Mutating an antibody Fv against Skt5p

The target is Skt5p from Rhizophagus irregularis.

Target sequence: MMLGYCYNNGIGTKINKQKAFELYQNAAILGDDTAQFNLALMYEEGDGITKDIGKAIYWYEKSAKQGDQDAQIKLKNLKKNK

Starting binder, with VH and VL each numbered sequentially: VH: QVQLQESGPGLVKPSETLSLTCTVSGFSVTSYDLHWVRQAPGKGLEWLGVIDMYGRTQYNTPFTSRLTISVDTSKNQFSLKLSSVTAADTAVYYCAREEIWGFDHWGQGTLVTVSS VL: EIVLTQSPDFQSVTPKEKVTITCRASQSVSSYLHWYQQKPDQSPKLLIKHGSTLASGIPSRFSGSGSGTDFTLTINSLEAEDAATYYCQQDKKSPWTFGQGTKLEIK

Computed backbone of the complex, before any changes:
Amino acid sequence: MMLGYCYNNGIGTKINKQKAFELYQNAAILGDDTAQFNLALMYEEGDGITKDIGKAIYWYEKSAKQGDQDAQIKLKNLKKNK
Amino acid sequence: QVQLQESGPGLVKPSETLSLTCTVSGFSVTSYDLHWVRQAPGKGLEWLGVIDMYGRTQYNTPFTSRLTISVDTSKNQFSLKLSSVTAADTAVYYCAREEIWGFDHWGQGTLVTVSS
Amino acid sequence: EIVLTQSPDFQSVTPKEKVTITCRASQSVSSYLHWYQQKPDQSPKLLIKHGSTLASGIPSRFSGSGSGTDFTLTINSLEAEDAATYYCQQDKKSPWTFGQGTKLEIK
């Protein structure tokens, strides 16, 4: 997860959204709630990957169940609009 | 449009493996978390386990040593195997799709009887 | 494991009456509680999701309320077709669990 954050934000390296996505996805699958939230953000915005609201909601839900309040807010707004 | 349908033998002998397949249409097995739920005759619903869209599984505690859930993407199917069955495993077995909140589509259910 | 306890186990009711079914969780499930209807020889049908959101195609006489540990399913003007068994279910924490069910019959 920390390495994904560095690639996403250019800390100690150039910004590399594809590597950030791959690292976030691996960490999210392993249950990291912060990675799940960040992966959902990437899918919602199409940041380094093709926008996919369905997958954004999927990962926000996984993060929200672990207590991430920002994910809960995102879900409410996305489900309301869809 | 969205449909799930269970199939498999209705009669299984004690100590053998119960094997069921859920065939889905209207969606891909790789796009949702997919569940098995059972209901003993006259009893309530019991969650068995899930396979997520990445192929990872979670099983209810009593079944962790006996239950296998798997997916066949080429046939758009997912399956249940429950080993070492006893009469206590007699039930109607349902497959179900998890929409974000709850199980929005279920198969019709198939009765499996464990008997000599 | 989160245990869901429904009340009552059984209720015989007259059409047009208001019916209330409760579900109590052994620990907080936040709003990750859903309600299903199951008619005899049929699959369960999702009624209420996430505490209070009506599922697609469900009549407005059904409503859900509550959060945390205490949840209520309400049927405001019972119709004959509402005779069924009702289940609550939580998906806050694995393993997913169901309540024991509440059977409604029509007088």

None of these binders has been made or tested; the structures and binding effects are all predictions.

Round 1 tries VL Tyr32→Leu/Asp91→Ala, which is predicted to disfavor complex formation. In the starting design, VL Tyr32 rests against target Glu61 and Lys65, while VL Asp91 holds that lysine with a salt bridge and a backbone hydrogen bond. The variant cannot be placed reliably on the target, plausibly because Lys65 loses both an aromatic neighbor and a countercharge.

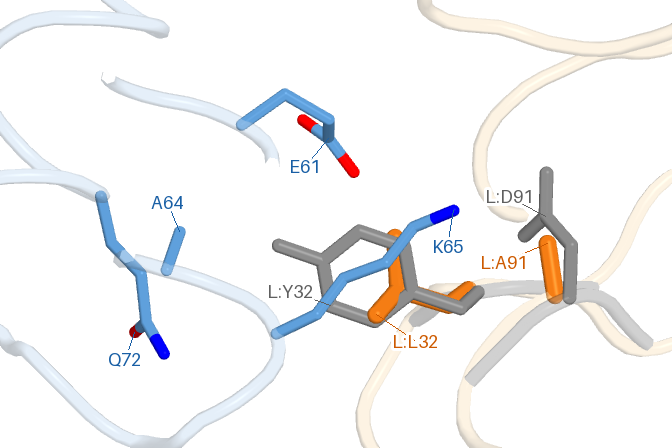
VL Tyr32→Leu/Asp91→Ala is overlaid on the earlier pose, with old side chains in gray, new ones in orange, and target Glu61, Ala64, Lys65 and Gln72 in blue. These views use one predicted model apiece and draw its polar contacts as dashes; the discussion ignores those that don't recur across predictions.

In round 2, VH Trp101→Asn/VL Tyr32→Trp basically pushes predicted binding downward. VH Trp101 normally hydrogen-bonds to target Glu61 and leans on Lys79. Asparagine may be too short to do the same, and tryptophan may crowd the VL site, but no clear binding mode emerges to confirm either idea.

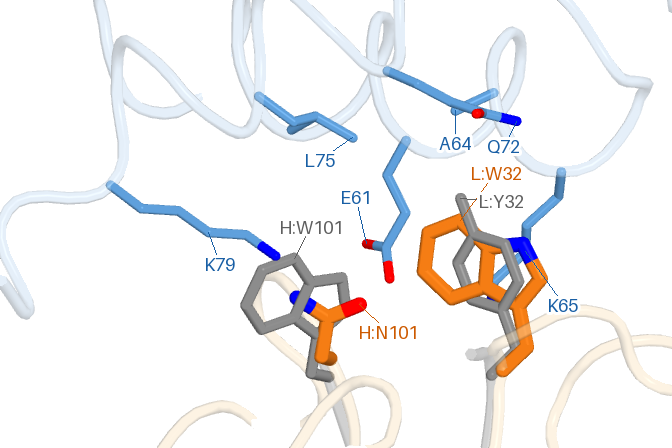
VH Trp101→Asn/VL Tyr32→Trp is shown near target Glu61, Lys65, Leu75 and Lys79.

With VL Asp91→Trp/Trp96→Tyr in round 3, the modelled binder appears to bind less tightly. VL Trp96 only grazes target Lys65, whereas VL Asp91 pairs with its charge. The new pose is uncertain, but a neutral indole cannot form that salt bridge, a plausible source of the loss.

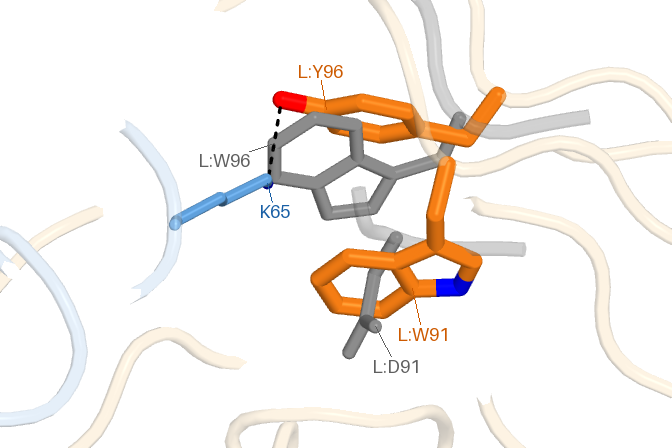
VL Asp91→Trp/Trp96→Tyr is shown beside target Lys65.

Against the running best, still the starting design, round 4's VH Tyr54→Phe/VL Gly51→Ala is expected to lose on binding. VH Tyr54 lies against target Ile29 and Trp59 and hydrogen-bonds to the latter; VL Gly51 has no lasting contact. Phenylalanine lacks the hydroxyl, while alanine could strain a turn that suits glycine. Without a dependable pose, either explanation remains possible.

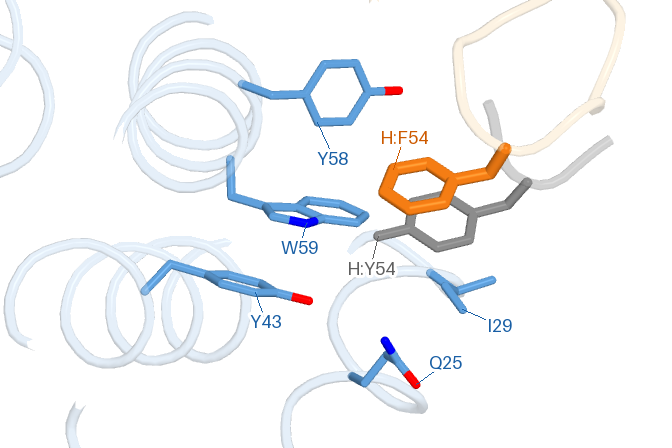
VH Tyr54→Phe is shown among target Gln25, Ile29, Tyr43, Tyr58 and Trp59.

Round 5 brings VH Asp33→Val/Glu99→Tyr, which is computed to disfavor complex formation. VH Asp33 touches target Tyr58, hydrogen-bonds to it and forms a salt bridge with Lys62, while VH Glu99 has no steady partner on the target. Valine can supply neither polar interaction, which may be why the variant finds no convincing fit.

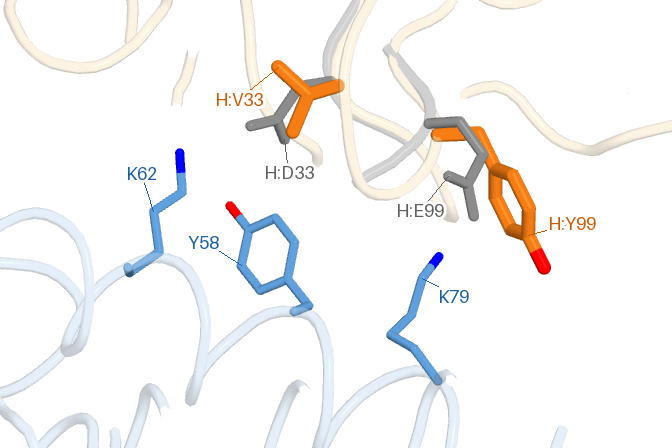
VH Asp33→Val/Glu99→Tyr is overlaid on the earlier pose, with target Tyr58, Lys62 and Lys79.

In round 6, VH Met53→His/Trp101→Glu pushes predicted binding downward. VH Met53 had offered target Tyr58 a flexible, nonpolar surface, and histidine is stiffer and more polar. Glutamate at VH 101 would put a negative charge where tryptophan bonded to target Glu61. Repulsion is a reasonable guess, though the variant's placement is unresolved.

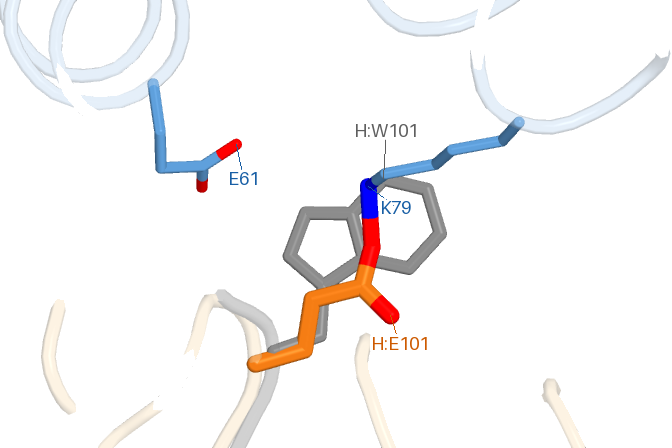
VH Trp101→Glu is shown with target Glu61 and Lys79.

With VH Met53→Ile/Glu99→Asp in round 7, the binder is predicted to hold the target about as tightly. Isoleucine keeps the contact with target Tyr58, suggesting that another nonpolar side chain can serve here, and VH 99 still makes no lasting contact. Nearby, VH Tyr54 switches its hydrogen bond from target Trp59 to Gln25. Neither mutation is carried forward from this round.

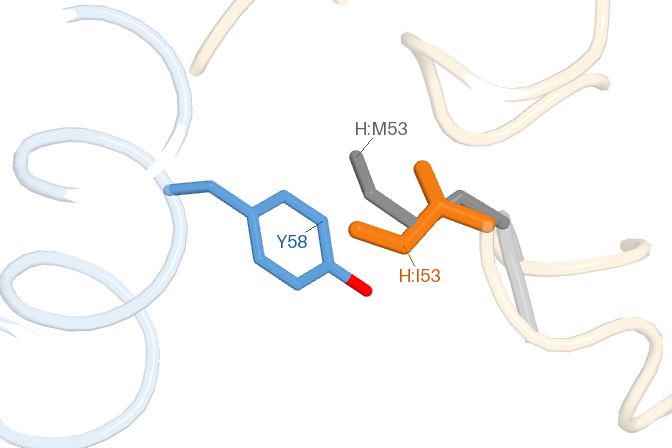
VH Met53→Ile is shown beside target Tyr58.

Round 8's VH Asp33→Ile/Trp101→Glu likely loses to the running best on computed binding. Isoleucine cannot reproduce the aspartate's polar bonds to target Tyr58 and Lys62, and glutamate again risks repelling target Glu61. No trustworthy pose results, and the two effects cannot be separated.

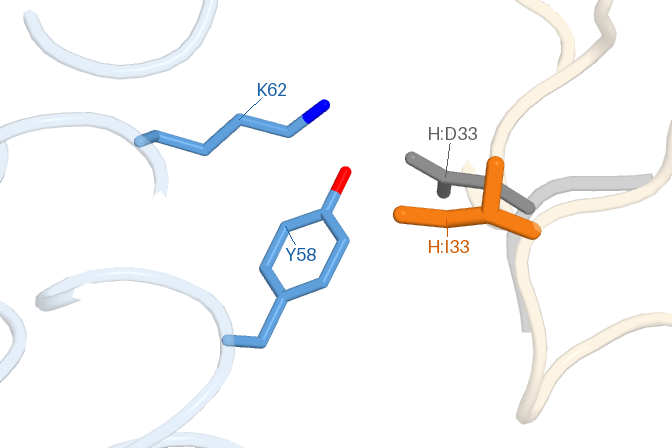
VH Asp33→Ile is overlaid on the earlier pose, next to target Tyr58 and Lys62.

In round 9, VH Asp33→Ile/Tyr54→Asn is expected to disfavor complex formation. Besides removing the charge facing target Lys62, it takes away the ring that covers Ile29 and Trp59. Asparagine can hydrogen-bond but probably offers too little surface, although the new contacts cannot be assigned.

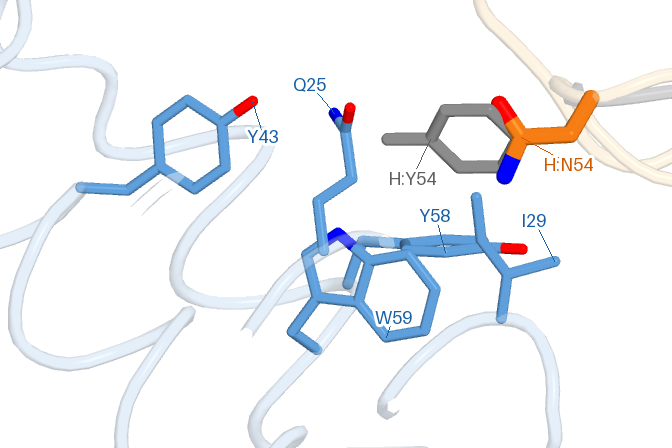
VH Tyr54→Asn is overlaid on the earlier pose, among target Gln25, Ile29, Tyr58 and Trp59.

Basically, round 10's VH Trp101→Tyr/VL Ser31→Glu pushes predicted binding upward. Tyrosine keeps the hydrogen bond to target Glu61 and now rests against that residue instead of Lys79, which gains a hydrogen bond from VL His50. Meanwhile, VH Ile100 loses contact with Glu61, and VL Lys92 loses its hydrogen bond to the backbone of target Lys65. The smaller ring may fit better. VL Glu31 has no steady contact, but its charge could suit this lysine-rich surface from a distance. Both mutations enter the running best.

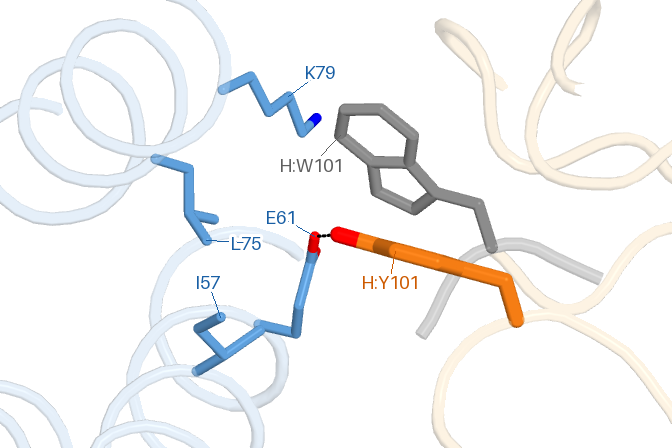
VH Trp101→Tyr is shown with target Ile57, Glu61, Leu75 and Lys79.

With VH Tyr54→Leu/VL Lys92→Tyr in round 11, the modelled binder appears to bind far less tightly. VL Lys92 now only brushes target Lys65, so the more obvious sacrifice is the VH tyrosine's ring and hydroxyl beside target Ile29 and Trp59. Still, the variant has no reliable pose, and the bulky new VL side chain could contribute.

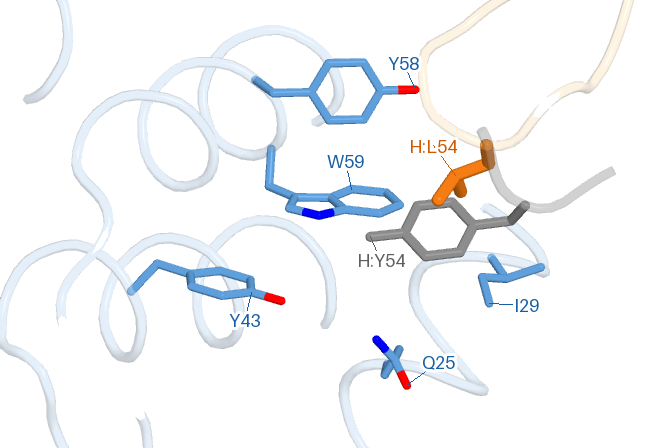
VH Tyr54→Leu is shown among target Gln25, Ile29, Tyr43, Tyr58 and Trp59.

Against the running best, round 12's VH Asp52→Thr/Arg56→Ser is predicted to win on binding. VH Arg56 lay against target Ile29 and hydrogen-bonded to its backbone, whereas serine hardly reaches it. At VH 52, threonine skims target Tyr58 just as aspartate did. These contacts alone do not explain the gain, but VH Tyr54 now also presses against Tyr58, so the loop may settle better without the two charged side chains. Both mutations are kept.

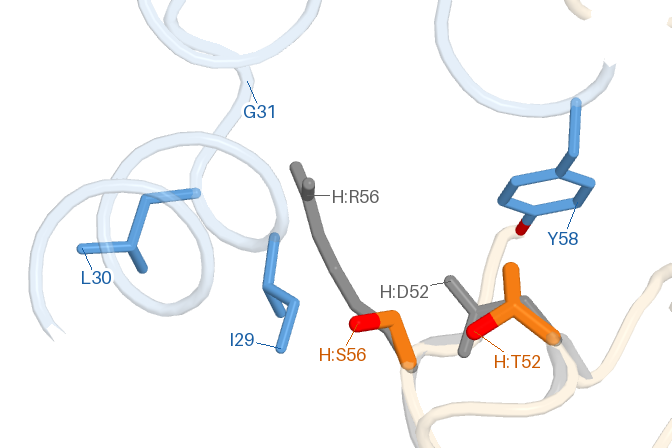
VH Asp52→Thr/Arg56→Ser is shown near target Ile29, Leu30, Gly31 and Tyr58.

Round 13 tries VH Glu99→Asp/VL Lys92→Leu, which is computed to favor complex formation. Leucine nestles against target Lys65, which the old lysine scarcely met. It plausibly covers the nonpolar stem of that side chain while removing a like charge. VH Asp99 still has no steady contact, though an indirect contribution cannot be excluded. Both join the running best.

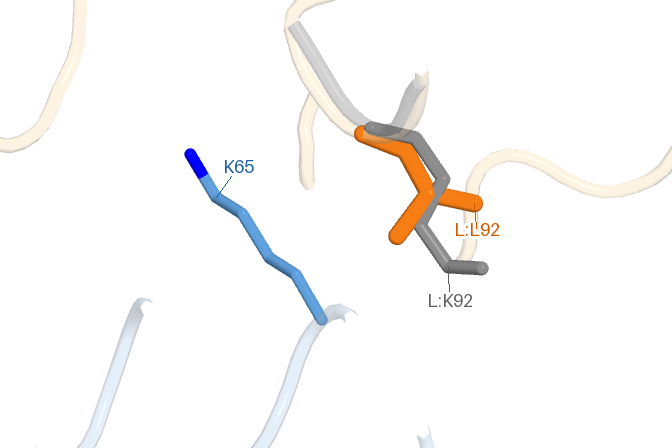
VL Lys92→Leu is shown beside target Lys65.

In round 14, VH Tyr101→Trp/VL Lys93→Ser pushes predicted binding downward. Tryptophan keeps the hydrogen bond and contact with target Glu61 and reaches Lys79 again, while VH Ile100 gains contact with target Ile57 and Glu61. Neither residue at VL 93 engages the target consistently. The added contacts leave the decline unexplained.

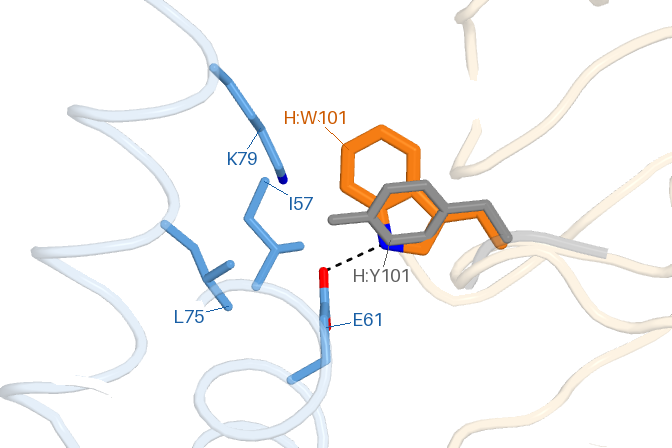
VH Tyr101→Trp is shown with target Ile57, Glu61, Leu75 and Lys79.

With VH Asp33→Ile/VL Asp91→Trp in round 15, the binder is expected to bind far less tightly. The salt bridges to target Lys62 and Lys65 disappear, and the binder sits differently. VH Ile33 now meets target Ile29, while VL Trp91 hydrogen-bonds to target Tyr58 and makes a backbone hydrogen bond with Lys62. The shift suggests that the aspartates together help set the binder's orientation.

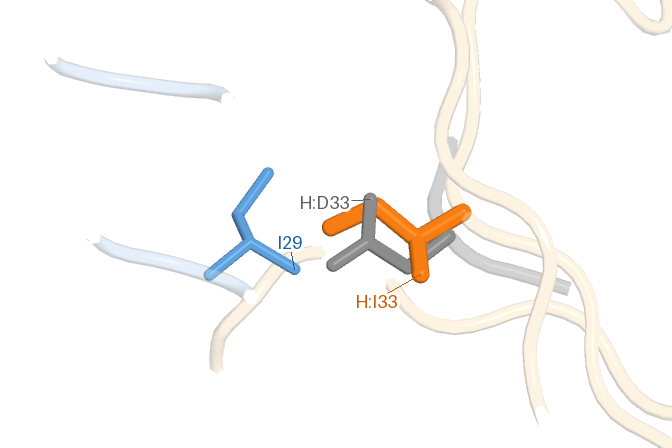
VH Asp33→Ile is shown near target Ile29, with the old binder overlaid on the new pose.

Against the running best, round 16's VH Thr52→Asp/Tyr101→Trp is predicted to lose heavily on binding. VH 52 remains at the fringe of target Tyr58. Tryptophan again adds contact with target Lys79, and VH Ile100 with Ile57 and Glu61, so the contacts offer no clear cause. The drop is larger than in round 14, which shares the tryptophan, hinting that aspartate at VH 52 carries its own cost.

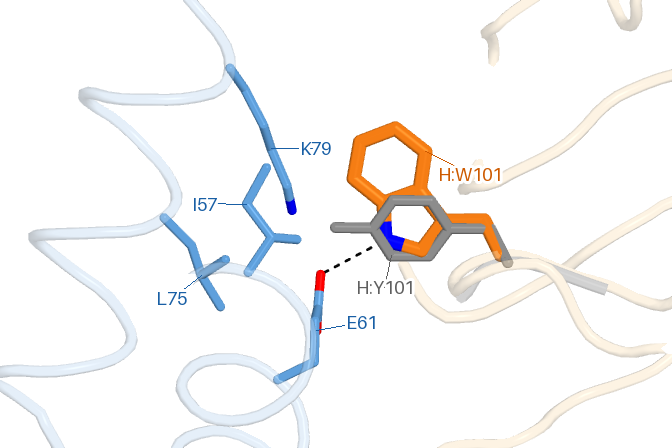
VH Tyr101→Trp is shown amid target Ile57, Glu61, Leu75 and Lys79.

The overall best is the design from round 13, carrying VH Asp52→Thr/Arg56→Ser/Glu99→Asp/Trp101→Tyr and VL Ser31→Glu/Lys92→Leu. Its predicted binding is far better than the starting design's, with moderate confidence in the modelled interface.

Final sequence: VH: QVQLQESGPGLVKPSETLSLTCTVSGFSVTSYDLHWVRQAPGKGLEWLGVITMYGSTQYNTPFTSRLTISVDTSKNQFSLKLSSVTAADTAVYYCAREDIYGFDHWGQGTLVTVSS VL: EIVLTQSPDFQSVTPKEKVTITCRASQSVSEYLHWYQQKPDQSPKLLIKHGSTLASGIPSRFSGSGSGTDFTLTINSLEAEDAATYYCQQDLKSPWTFGQGTKLEIK

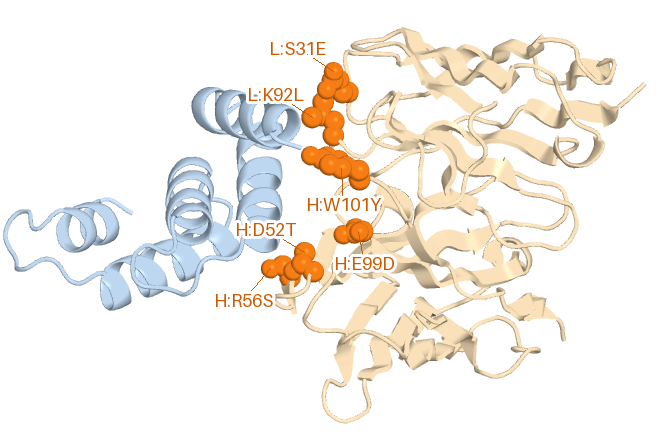
The whole final complex is shown with the target in pale blue, the binder in pale orange, and side chains that differ from the start as orange spheres.

For this target, the predictions favor a binder that meets its helical lysines with acids: VH Asp33 for target Lys62 and neighboring Tyr58, and VL Asp91 for target Lys65. Around those charges they favor tyrosines, with VH Tyr54 across target Ile29, Tyr58 and Trp59, and VH Tyr101 and VL Tyr32 both hydrogen-bonding to target Glu61. Nonpolar side chains fill out the interface, VH Met53 and Ile100 against target Tyr58 and VL Leu92 against Lys65, while VL His50 gives target Lys79 a polar partner. Isoleucine appears tolerable at VH 53, and small, neutral residues are favored as a pair at VH 52 and 56.

The predictions argue against making either salt-bridging aspartate hydrophobic, replacing VH Tyr54 or VL Tyr32, putting an acid opposite target Glu61, or returning to tryptophan at VH 101 for its extra contacts. Because every round changes two residues, each single-position preference remains an inference.